The target was an SH3 domain-containing protein from the Rhizobium/Agrobacterium group, and the chain modelled may be only one domain of it. Its residues are numbered along this sequence: MKRSVIKDHKATYPDPIAFKAGDIVTLSGRTDIWDGHTWLWAQGPDGKVGWIPDSFLSSSDGTTRAVRQYQATELTCRKGDILLVIEEAHGWAWCKADNNQQGWVPLQNLSPIESGKVFPHLKPEEL

The binder was a helical miniprotein of 65 residues, which began as: QDALLRDPEFVERVAAGLLDWEREYVLRQFRDFQRRIEAGEIDPDDPSQYRGYYRLLRSAARDLQ

Predicted complex (target, then binder):
């Protein structure tokens, strides 16, 4: 599904935290809340740090592990760009640009889906 | 206010209370942020490029009260 950028977004630090499902992450114990989600300050397996949605991590027996793959990479984009939206999560969209770069863009920086959003799960026979 | 987050004395006080790997990140980010502001490469009033850094600093600053 494609959406247009309605407000510029500039990516953060170029070397963001990333991990795969099952990777061990270290939590500092700091939390924050934004976009309606809880975020945890964590260090990943390669030593990089970042805020991680709590739903992407699971803790048991004193160990915290990722429950899915994730990278905090953001996509720099300009008003008027057309992006392919691959996933929406935690108030952001993982997008792919025409040059094949990918990353998170805030949902509020993207055009709303007008009539198309009414049917996000079209019946298979309609495909 | 976000002006304190650019004050080196304030950032140093906040960083002193962090875990070693948190402090290392904060000081590296602060140094890079100041360099790029001075070079005119970023707008200090648009924190989106340093959003995680600002949130960590604000979280840690609340500990100082």
């Amino acid at each position: 599904m494609k959406r247009s950028v309605i407000k510029d977004h500039k990516a953060t630090y170029p070397d963001p935290i990333a991990f795969k499902a099952g990777d061990i992450v270290t939590l500092s114990g700091r939390t924050d809340i934004w976009d309606g989600h809880t975020w945890l300050w964590a260090q990943g397996p390669d030593g990089k740090v970042g805020w991680i949605p709590d739903s992407f991590l699971s803790s048991s027996d004193g160990t915290t592990r990722a429950v899915r793959q994730y990278q905090a990479t953001e996509l720099t984009c300009r008003k008027g760009d057309i992006l392919l939206v691959i996933e929406e999560a935690h108030g952001w969209a993982w997008c792919k640009a025409d040059n094949n770069q990918q990353g998170w863009v805030p949902l509020q920086n993207l055009s709303p889906i007008e009539s198309g959003k009414v049917f996000p799960h079209l019946k298979p026979e309609e495909l | 206010q976000d002006a304190l987050l650019r004050d080196p004395e304030f950032v140093e006080r906040v960083a002193a209370g962090l875990l070693d790997w948190e402090r290392e990140y904060v000081l590296r980010q602060f140094r890079d942020f100041q360099r790029r502001i001075e070079a005119g490469e970023i707008d200090p009033d648009d924190p989106s490029q340093y959003r995680g850094y600002y949130r960590l600093l604000r979280s840690a600053a609340r500990d100082l009260q």

Two of its helices and the loop between them lay against the target. On the third helix, binder W21 sat over target S28, W41, A42, Q43 and V49, with Y25 beside it on W41 and V49, while E22 paired with R30. On the fourth helix, R51 faced E74, R55 faced D32 and D63 faced R30, all as salt bridges. The connecting loop placed Q49 against K10 and T12. The structures and the binding effects described here were all computed from models; none was measured.

The first design combined E41R and R55E, written here as E41->R + R55->E. Loop residue E41 had only grazed target K10, whereas R55 formed a salt bridge with D32 and lay against W34 and W51. The predicted affinity declined from the parent sequence, which was retained. The model gave no reliable placement for either new side chain. A plausible reason is that glutamate at 55 set a negative charge near D32, though the two substitutions were not separated.

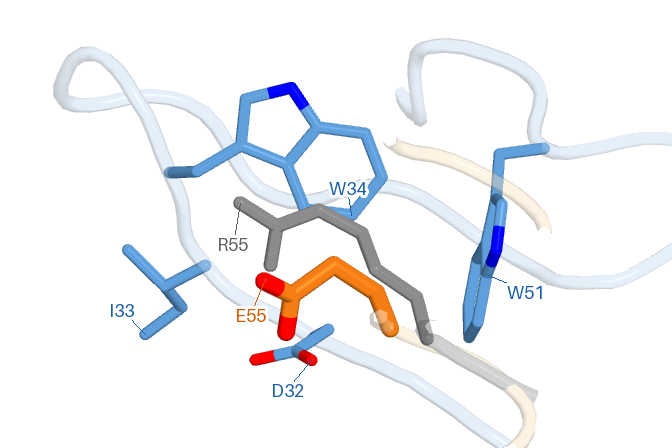
Close-up of R55->E, with the old side chain in gray, the new one in orange and target residues D32, I33, W34 and W51 in blue. The close-ups each come from a single predicted structure, whose polar contacts are dashed; a bond that most other predictions lack is treated as absent in the text.

The next design carried Q34->M + G52->P + S59->N. Q34 had no steady contact with the target, G52 made a backbone hydrogen bond to W51, and S59 hydrogen-bonded to R30 through both backbone and side chain. Predicted binding to the target rose by a large margin, and all three substitutions were carried forward. P52 kept the bond to W51 and also touched Y13. N59 hydrogen-bonded to R30, D32 and the backbone of T31 and lay against W51, while R62 replaced R55 as the salt-bridge partner of D32. Asparagine's amide can form more hydrogen bonds than serine's hydroxyl, which may explain part of the gain.

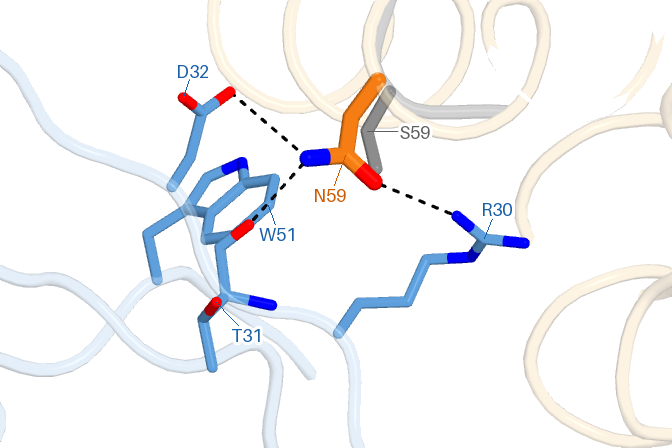
Close-up of S59->N with target residues R30, T31, D32 and W51.

E12->R + L27->E followed, on the second and third helices. Neither original residue touched the target. Introducing the pair increased the binder's predicted affinity, and this design became the parent sequence. The new side chains made no contact either, but elsewhere E22 gained a hydrogen bond to W41, and R36 and Y50 both came to rest on Y13. Why distant changes should have had this effect cannot be read from the contacts.

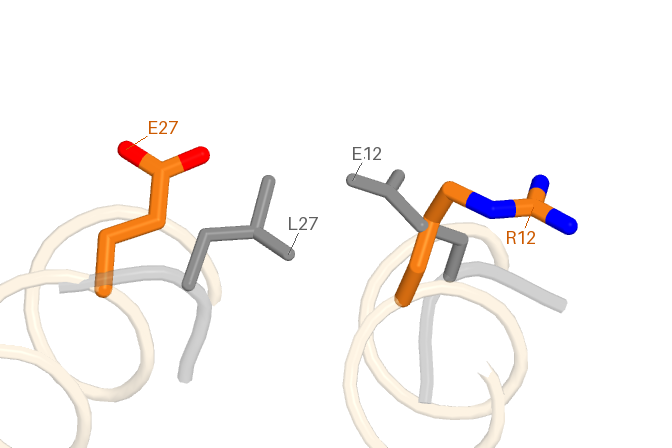
Close-up of E12->R + L27->E, where no target residue is close enough to be drawn.

Two conservative substitutions came next, E24->D + L57->I, again at positions without target contacts. The modelled binder became less sticky toward the target, and the parent sequence stood. R36 and Y50 no longer reached Y13, and the backbone-to-backbone hydrogen bond between Q49 and Y13 disappeared. The loss thus appeared away from the altered residues, and the contacts do not show how it arose.

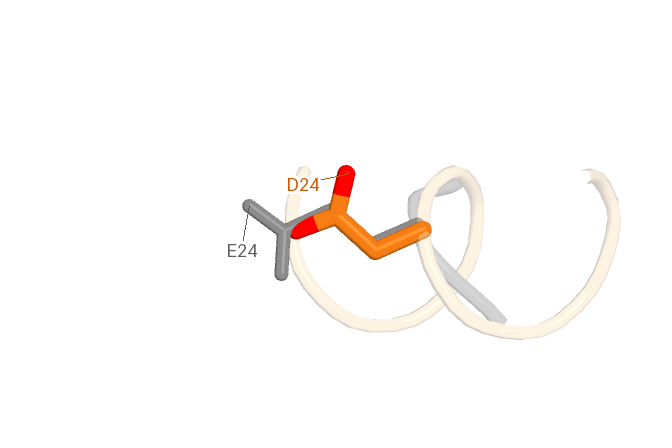
Close-up of E24->D, where no target residue is close enough to be drawn.

E22->D + D63->A altered two acidic residues that shared a partner. E22 formed a salt bridge with R30, hydrogen-bonded to W41 and lay against S28 and W41; D63 formed a second salt bridge with R30. The pair was predicted to destabilize the complex severely, and was not kept. No dependable arrangement emerged from which to read new contacts. Aspartate is shorter than glutamate and alanine carries no charge, so weaker pairing with R30 is a reasonable inference.

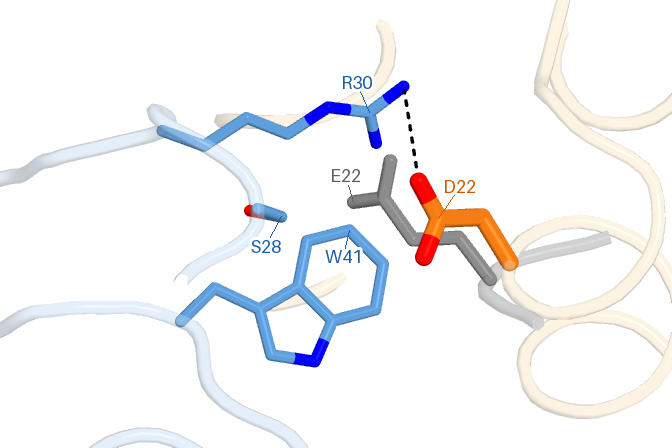
Close-up of E22->D with target residues S28, R30 and W41.

E22->D was then combined with R51->H. In the parent sequence, R51 formed a salt bridge with target E74 and rested on T12. Modelled in complex with the target, this variant was seemingly a far weaker binder, and the parent sequence was kept. Its interface was again too uncertain to describe. Histidine is shorter than arginine and usually less charged, which may have weakened the pairing with E74, but the share owed to each substitution is unknown.

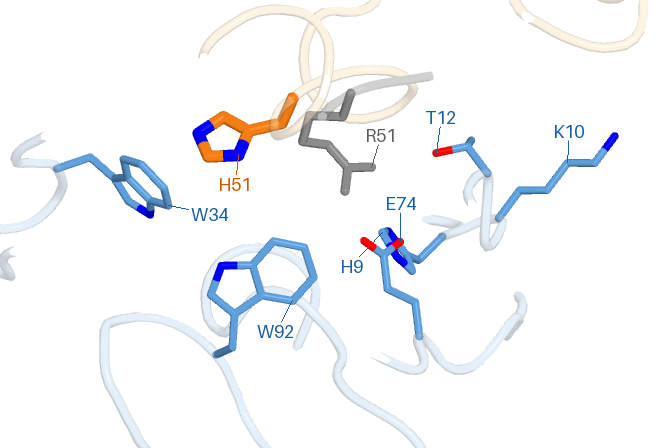
Close-up of R51->H with target residues H9, K10, T12, W34, E74 and W92.

In Y25->D + D63->E, the first substitution replaced an aromatic residue resting on W41 and V49, and the second lengthened the acid paired with R30. The predicted affinity fell far below that of the parent sequence, which remained in place. The new side chains could not be placed with confidence. A small, charged aspartate is poorly suited to the nonpolar surface of W41 and V49, so Y25->D probably contributed, although D63->E was not tested apart from it.

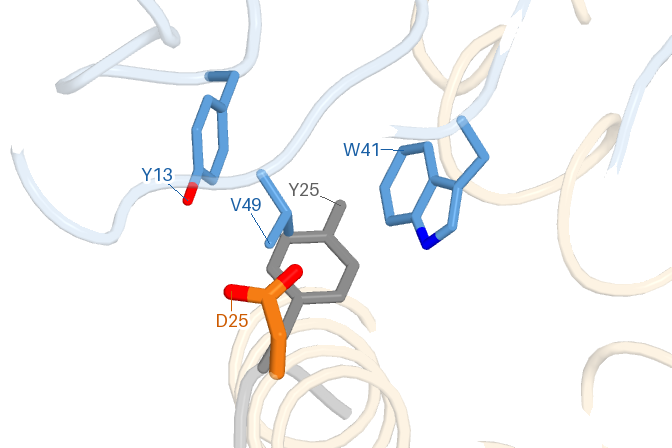
Close-up of Y25->D with target residues Y13, W41 and V49.

L19->T + P52->V addressed the edge of the third helix and the start of the fourth. L19 lay against S28; P52 touched T12 and kept its backbone bond to W51. Predicted binding dropped heavily, and neither substitution was retained. T19 lost its contact. V52 kept the backbone bond and reached Y13, W41 and W51, yet E22 lost its hydrogen bond to W41, R36 left Y13 and Q49 left K10. Threonine is smaller and more polar than leucine, which may account for the lost contact at 19, but not necessarily for the whole decline.

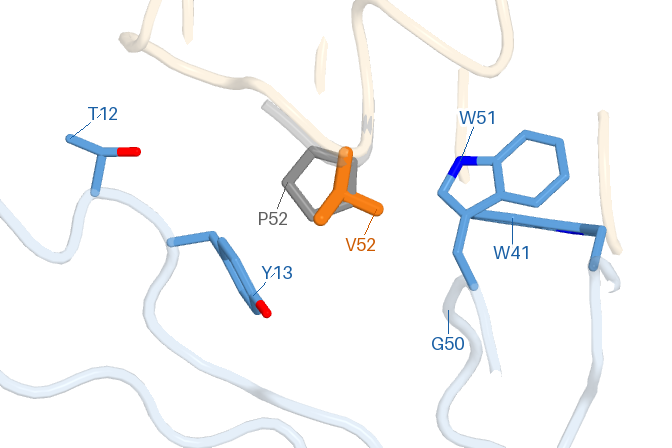
Close-up of P52->V with target residues T12, Y13, W41, G50 and W51.

Three positions changed in R36->K + Q49->E + R51->F. R36 rested on Y13; Q49 touched K10 and Y13 and shared a backbone-to-backbone hydrogen bond with Y13; R51 held T12 and E74. Together they decreased the predicted affinity for the target, and the parent sequence was unchanged. K36 touched nothing, E49 kept only K10, and F51 moved onto W34. N59 also lost D32 and W51, while R55 regained its salt bridge with D32. Phenylalanine has no charge with which to answer E74, a likely part of the cost.

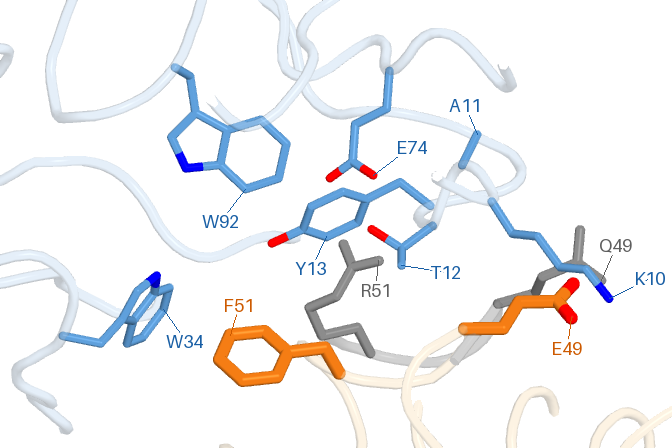
Close-up of R51->F + Q49->E with target residues K10, A11, T12, Y13, W34, E74 and W92.

The same region was altered by R36->A + Q49->D + P52->G, against the same parent contacts: R36 on Y13, Q49 on K10 and Y13, and P52 on T12 with a backbone bond to W51. In the model, the binder became far less sticky toward the target, and the design was set aside. A36 made no contact, D49 kept K10 alone, and G52 kept only the backbone bond. Y50 also left Y13, and R51 left T12. The small alanine and glycine probably left too little side chain to fill these contacts.

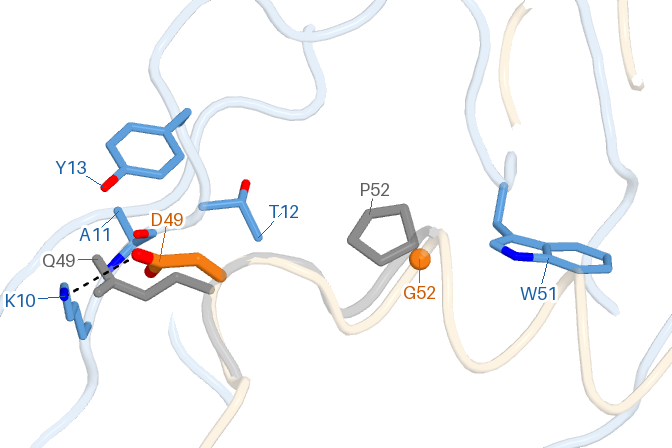
Close-up of Q49->D + P52->G with target residues K10, A11, T12, Y13 and W51.

Larger nonpolar residues appeared in Y25->I + Q49->I + P52->F. Y25 covered W41 and V49, Q49 met K10 and Y13, and P52 touched T12. The combination was predicted to destabilize the complex strongly, so the parent sequence was kept. No trustworthy set of contacts replaced the old ones. Isoleucine is nonpolar but not aromatic, so loss of the aromatic ring beside W41 is one possible cause among three simultaneous changes.

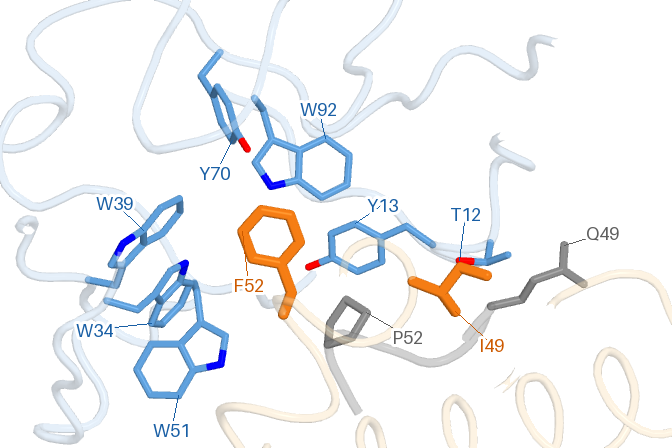
Close-up of P52->F + Q49->I with target residues T12, Y13, W34, W39, W51, Y70 and W92.

F33->Y + Q49->Y + P52->G placed two tyrosines and a glycine. F33 did not touch the target; Q49 and P52 had the contacts already described. Modelled with the target, the variant was seemingly a much weaker binder and was not carried forward. Y49 hydrogen-bonded to K10 and rested on K10 and T12, but lost Y13. G52 made backbone bonds to Y13 and W51, while R36 and Y50 left Y13 and R51 left T12. Glycine has no side chain to replace proline's contact with T12, which may have contributed.

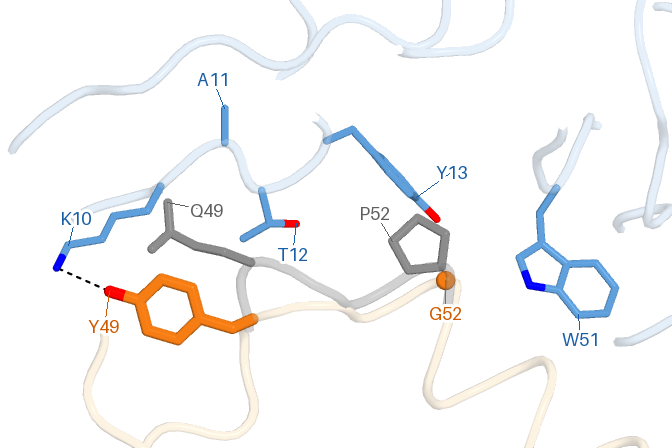
Close-up of Q49->Y + P52->G with target residues K10, A11, T12, Y13 and W51.

R31->D + Q49->R + Y54->R joined one interface substitution to two at positions without target contacts. Q49 still touched K10 and Y13 and bonded to Y13 through its backbone. The predicted affinity improved over the parent sequence, and all three substitutions were adopted. R49 preserved every one of those contacts and added a side-chain hydrogen bond to the backbone of A11. R51 gained a hydrogen bond to H9, and N59 came to rest on R30. Arginine's greater length and hydrogen-bonding capacity plausibly helped at 49, though D31 and R54, which still touched nothing, arrived with it.

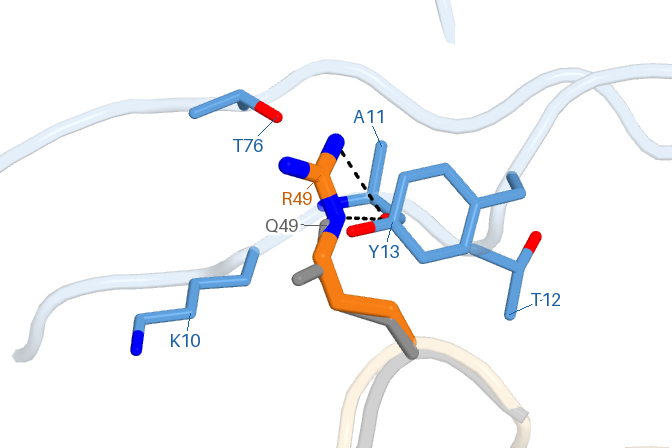
Close-up of Q49->R with target residues K10, A11, T12, Y13 and T76.

E22->Q + R62->Q neutralized two charged residues. E22 formed a salt bridge with R30, hydrogen-bonded to W41 and lay against it; R62 formed a salt bridge with D32. Predicted binding dropped by a wide margin, and the parent sequence was retained. Q22 hydrogen-bonded to S28 and touched S28 and W41, whereas Q62 made no steady contact. R55 took up D32 again, but R49 lost A11 and its packing against Y13. Glutamine cannot form a salt bridge, so the lost charge pairing offers a likely partial explanation.

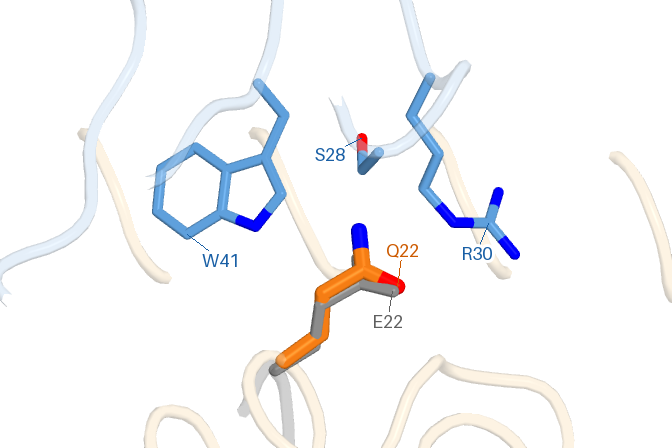
Close-up of E22->Q with target residues S28, R30 and W41.

With E27->Y + R49->D + P52->A, E27 had no target contact to lose, R49 held K10, A11 and Y13, and P52 touched T12 and bonded to W51. Introducing the three greatly decreased the predicted affinity, and none was kept. Y27 touched nothing. D49 formed a salt bridge with K10 but lost A11 and Y13, while D46 gave up its own salt bridge with K10. A52 retained only the backbone bond. Aspartate's charge suits K10, but its short side chain probably could not replace arginine's wider set of contacts.

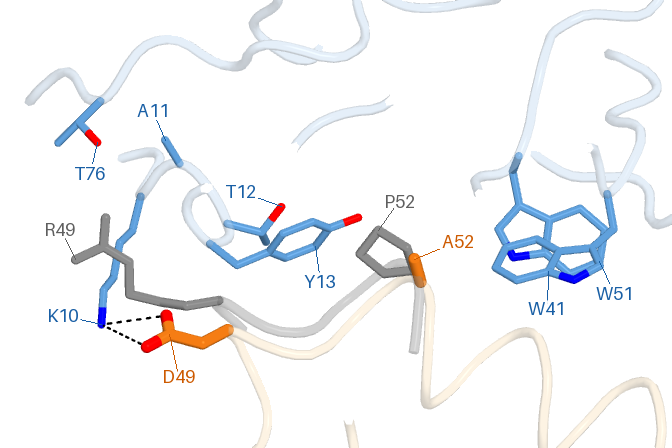
Close-up of R49->D + P52->A with target residues K10, A11, T12, Y13, W41, W51 and T76.

R49->Y + N59->Q changed both ends of the interface. R49 had the contacts just described; N59 hydrogen-bonded to R30, D32 and the backbone of T31, and rested on R30 and W51. The model rendered the binder far less sticky toward the target, and the parent sequence stood. Y49 touched only T12. Q59 kept R30 and T31 but lost D32 and W51, although R55 recovered D32. Glutamine has the same amide as asparagine on a longer chain, so length may matter at 59.

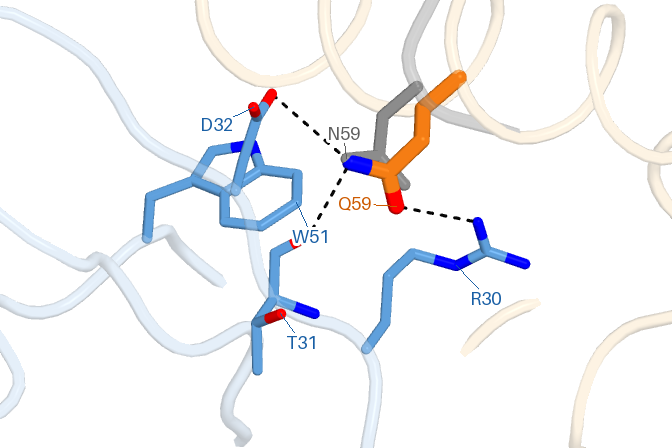
Close-up of N59->Q with target residues R30, T31, D32 and W51.

N59->Q returned with R49->D + P52->A, the parent contacts at all three positions being unchanged. The complex was predicted to be strongly destabilized, and the design was rejected. D49 kept only a backbone hydrogen bond, now to T12, and A52 only its bond to W51. Q59 hydrogen-bonded to R30 and the backbone of T31 but again missed D32 and W51. D46 also lost K10. The shorter side chains at 49 and 52 probably reduced contact, but the three effects cannot be apportioned.

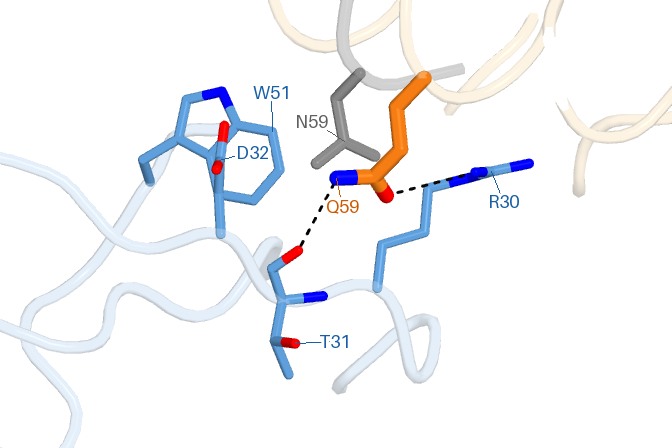
Close-up of N59->Q, modelled alongside R49->D and P52->A, with target residues R30, T31, D32 and W51.

R49->Q + R51->G + P52->G affected three neighbouring residues. R49 held K10, A11 and Y13; R51 formed a salt bridge with E74, hydrogen-bonded to H9 and the backbone of K10, and rested on T12; P52 also touched T12. Modelled in complex with the target, the variant was seemingly a far weaker binder, and the parent sequence was kept. Q49 and G51 retained only marginal contact, with K10 and T12 respectively, and G52 only its backbone bond. Glycine at 51 offers no charge to E74, a probable contributor.

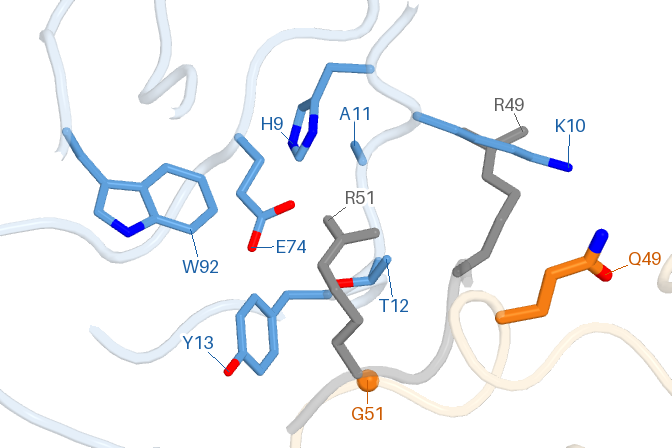
Close-up of R49->Q + R51->G with target residues H9, K10, A11, T12, Y13, E74 and W92.

The best design overall was therefore the one that introduced R31->D + Q49->R + Y54->R, building on the two earlier accepted sets. Its predicted affinity was far above that of the starting design. Its sequence was: QDALLRDPEFVRRVAAGLLDWEREYVERQFDDFMRRIEAGEIDPDDPSRYRPYRRLLRNAARDLQ

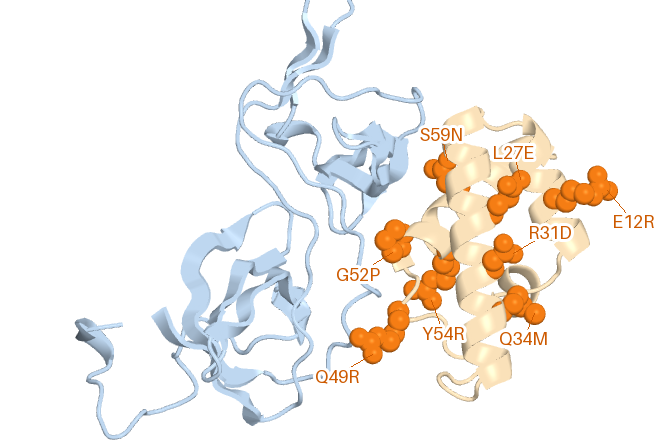
The whole final complex, with the target in pale blue, the binder in pale orange and the side chains that differ from the start as orange spheres.

Taken together, the predictions favored a binder with an aromatic and nonpolar centre surrounded by charged and hydrogen-bonding residues. W21, never varied, and Y25 covered W41 and V49; aspartate and isoleucine at 25 both appeared in much weaker designs. Beside them, glutamate suited position 22, facing R30 and W41, since designs with aspartate or glutamine there fared far worse. Leucine at 19 was favored over threonine on more limited evidence. On the fourth helix, the predictions favored asparagine at 59, near R30, T31 and D32, over both serine and glutamine, and arginine at 51, opposite E74, over histidine, phenylalanine and glycine. Proline at 52 accompanied the large early gain, and valine, glycine, phenylalanine and alanine there all accompanied large losses. Arginine at 49 was the best residue found beside K10, A11 and Y13, and arginine at 36 was favored over lysine and alanine.

These preferences remain provisional, because every design combined substitutions. The predictions advised against reversing the charge at 55, neutralizing 22 and 62 together, or trimming the side chains that reach T12 and Y13. They also showed that new contacts alone did not ensure a gain, and that positions away from the target could not be assumed neutral.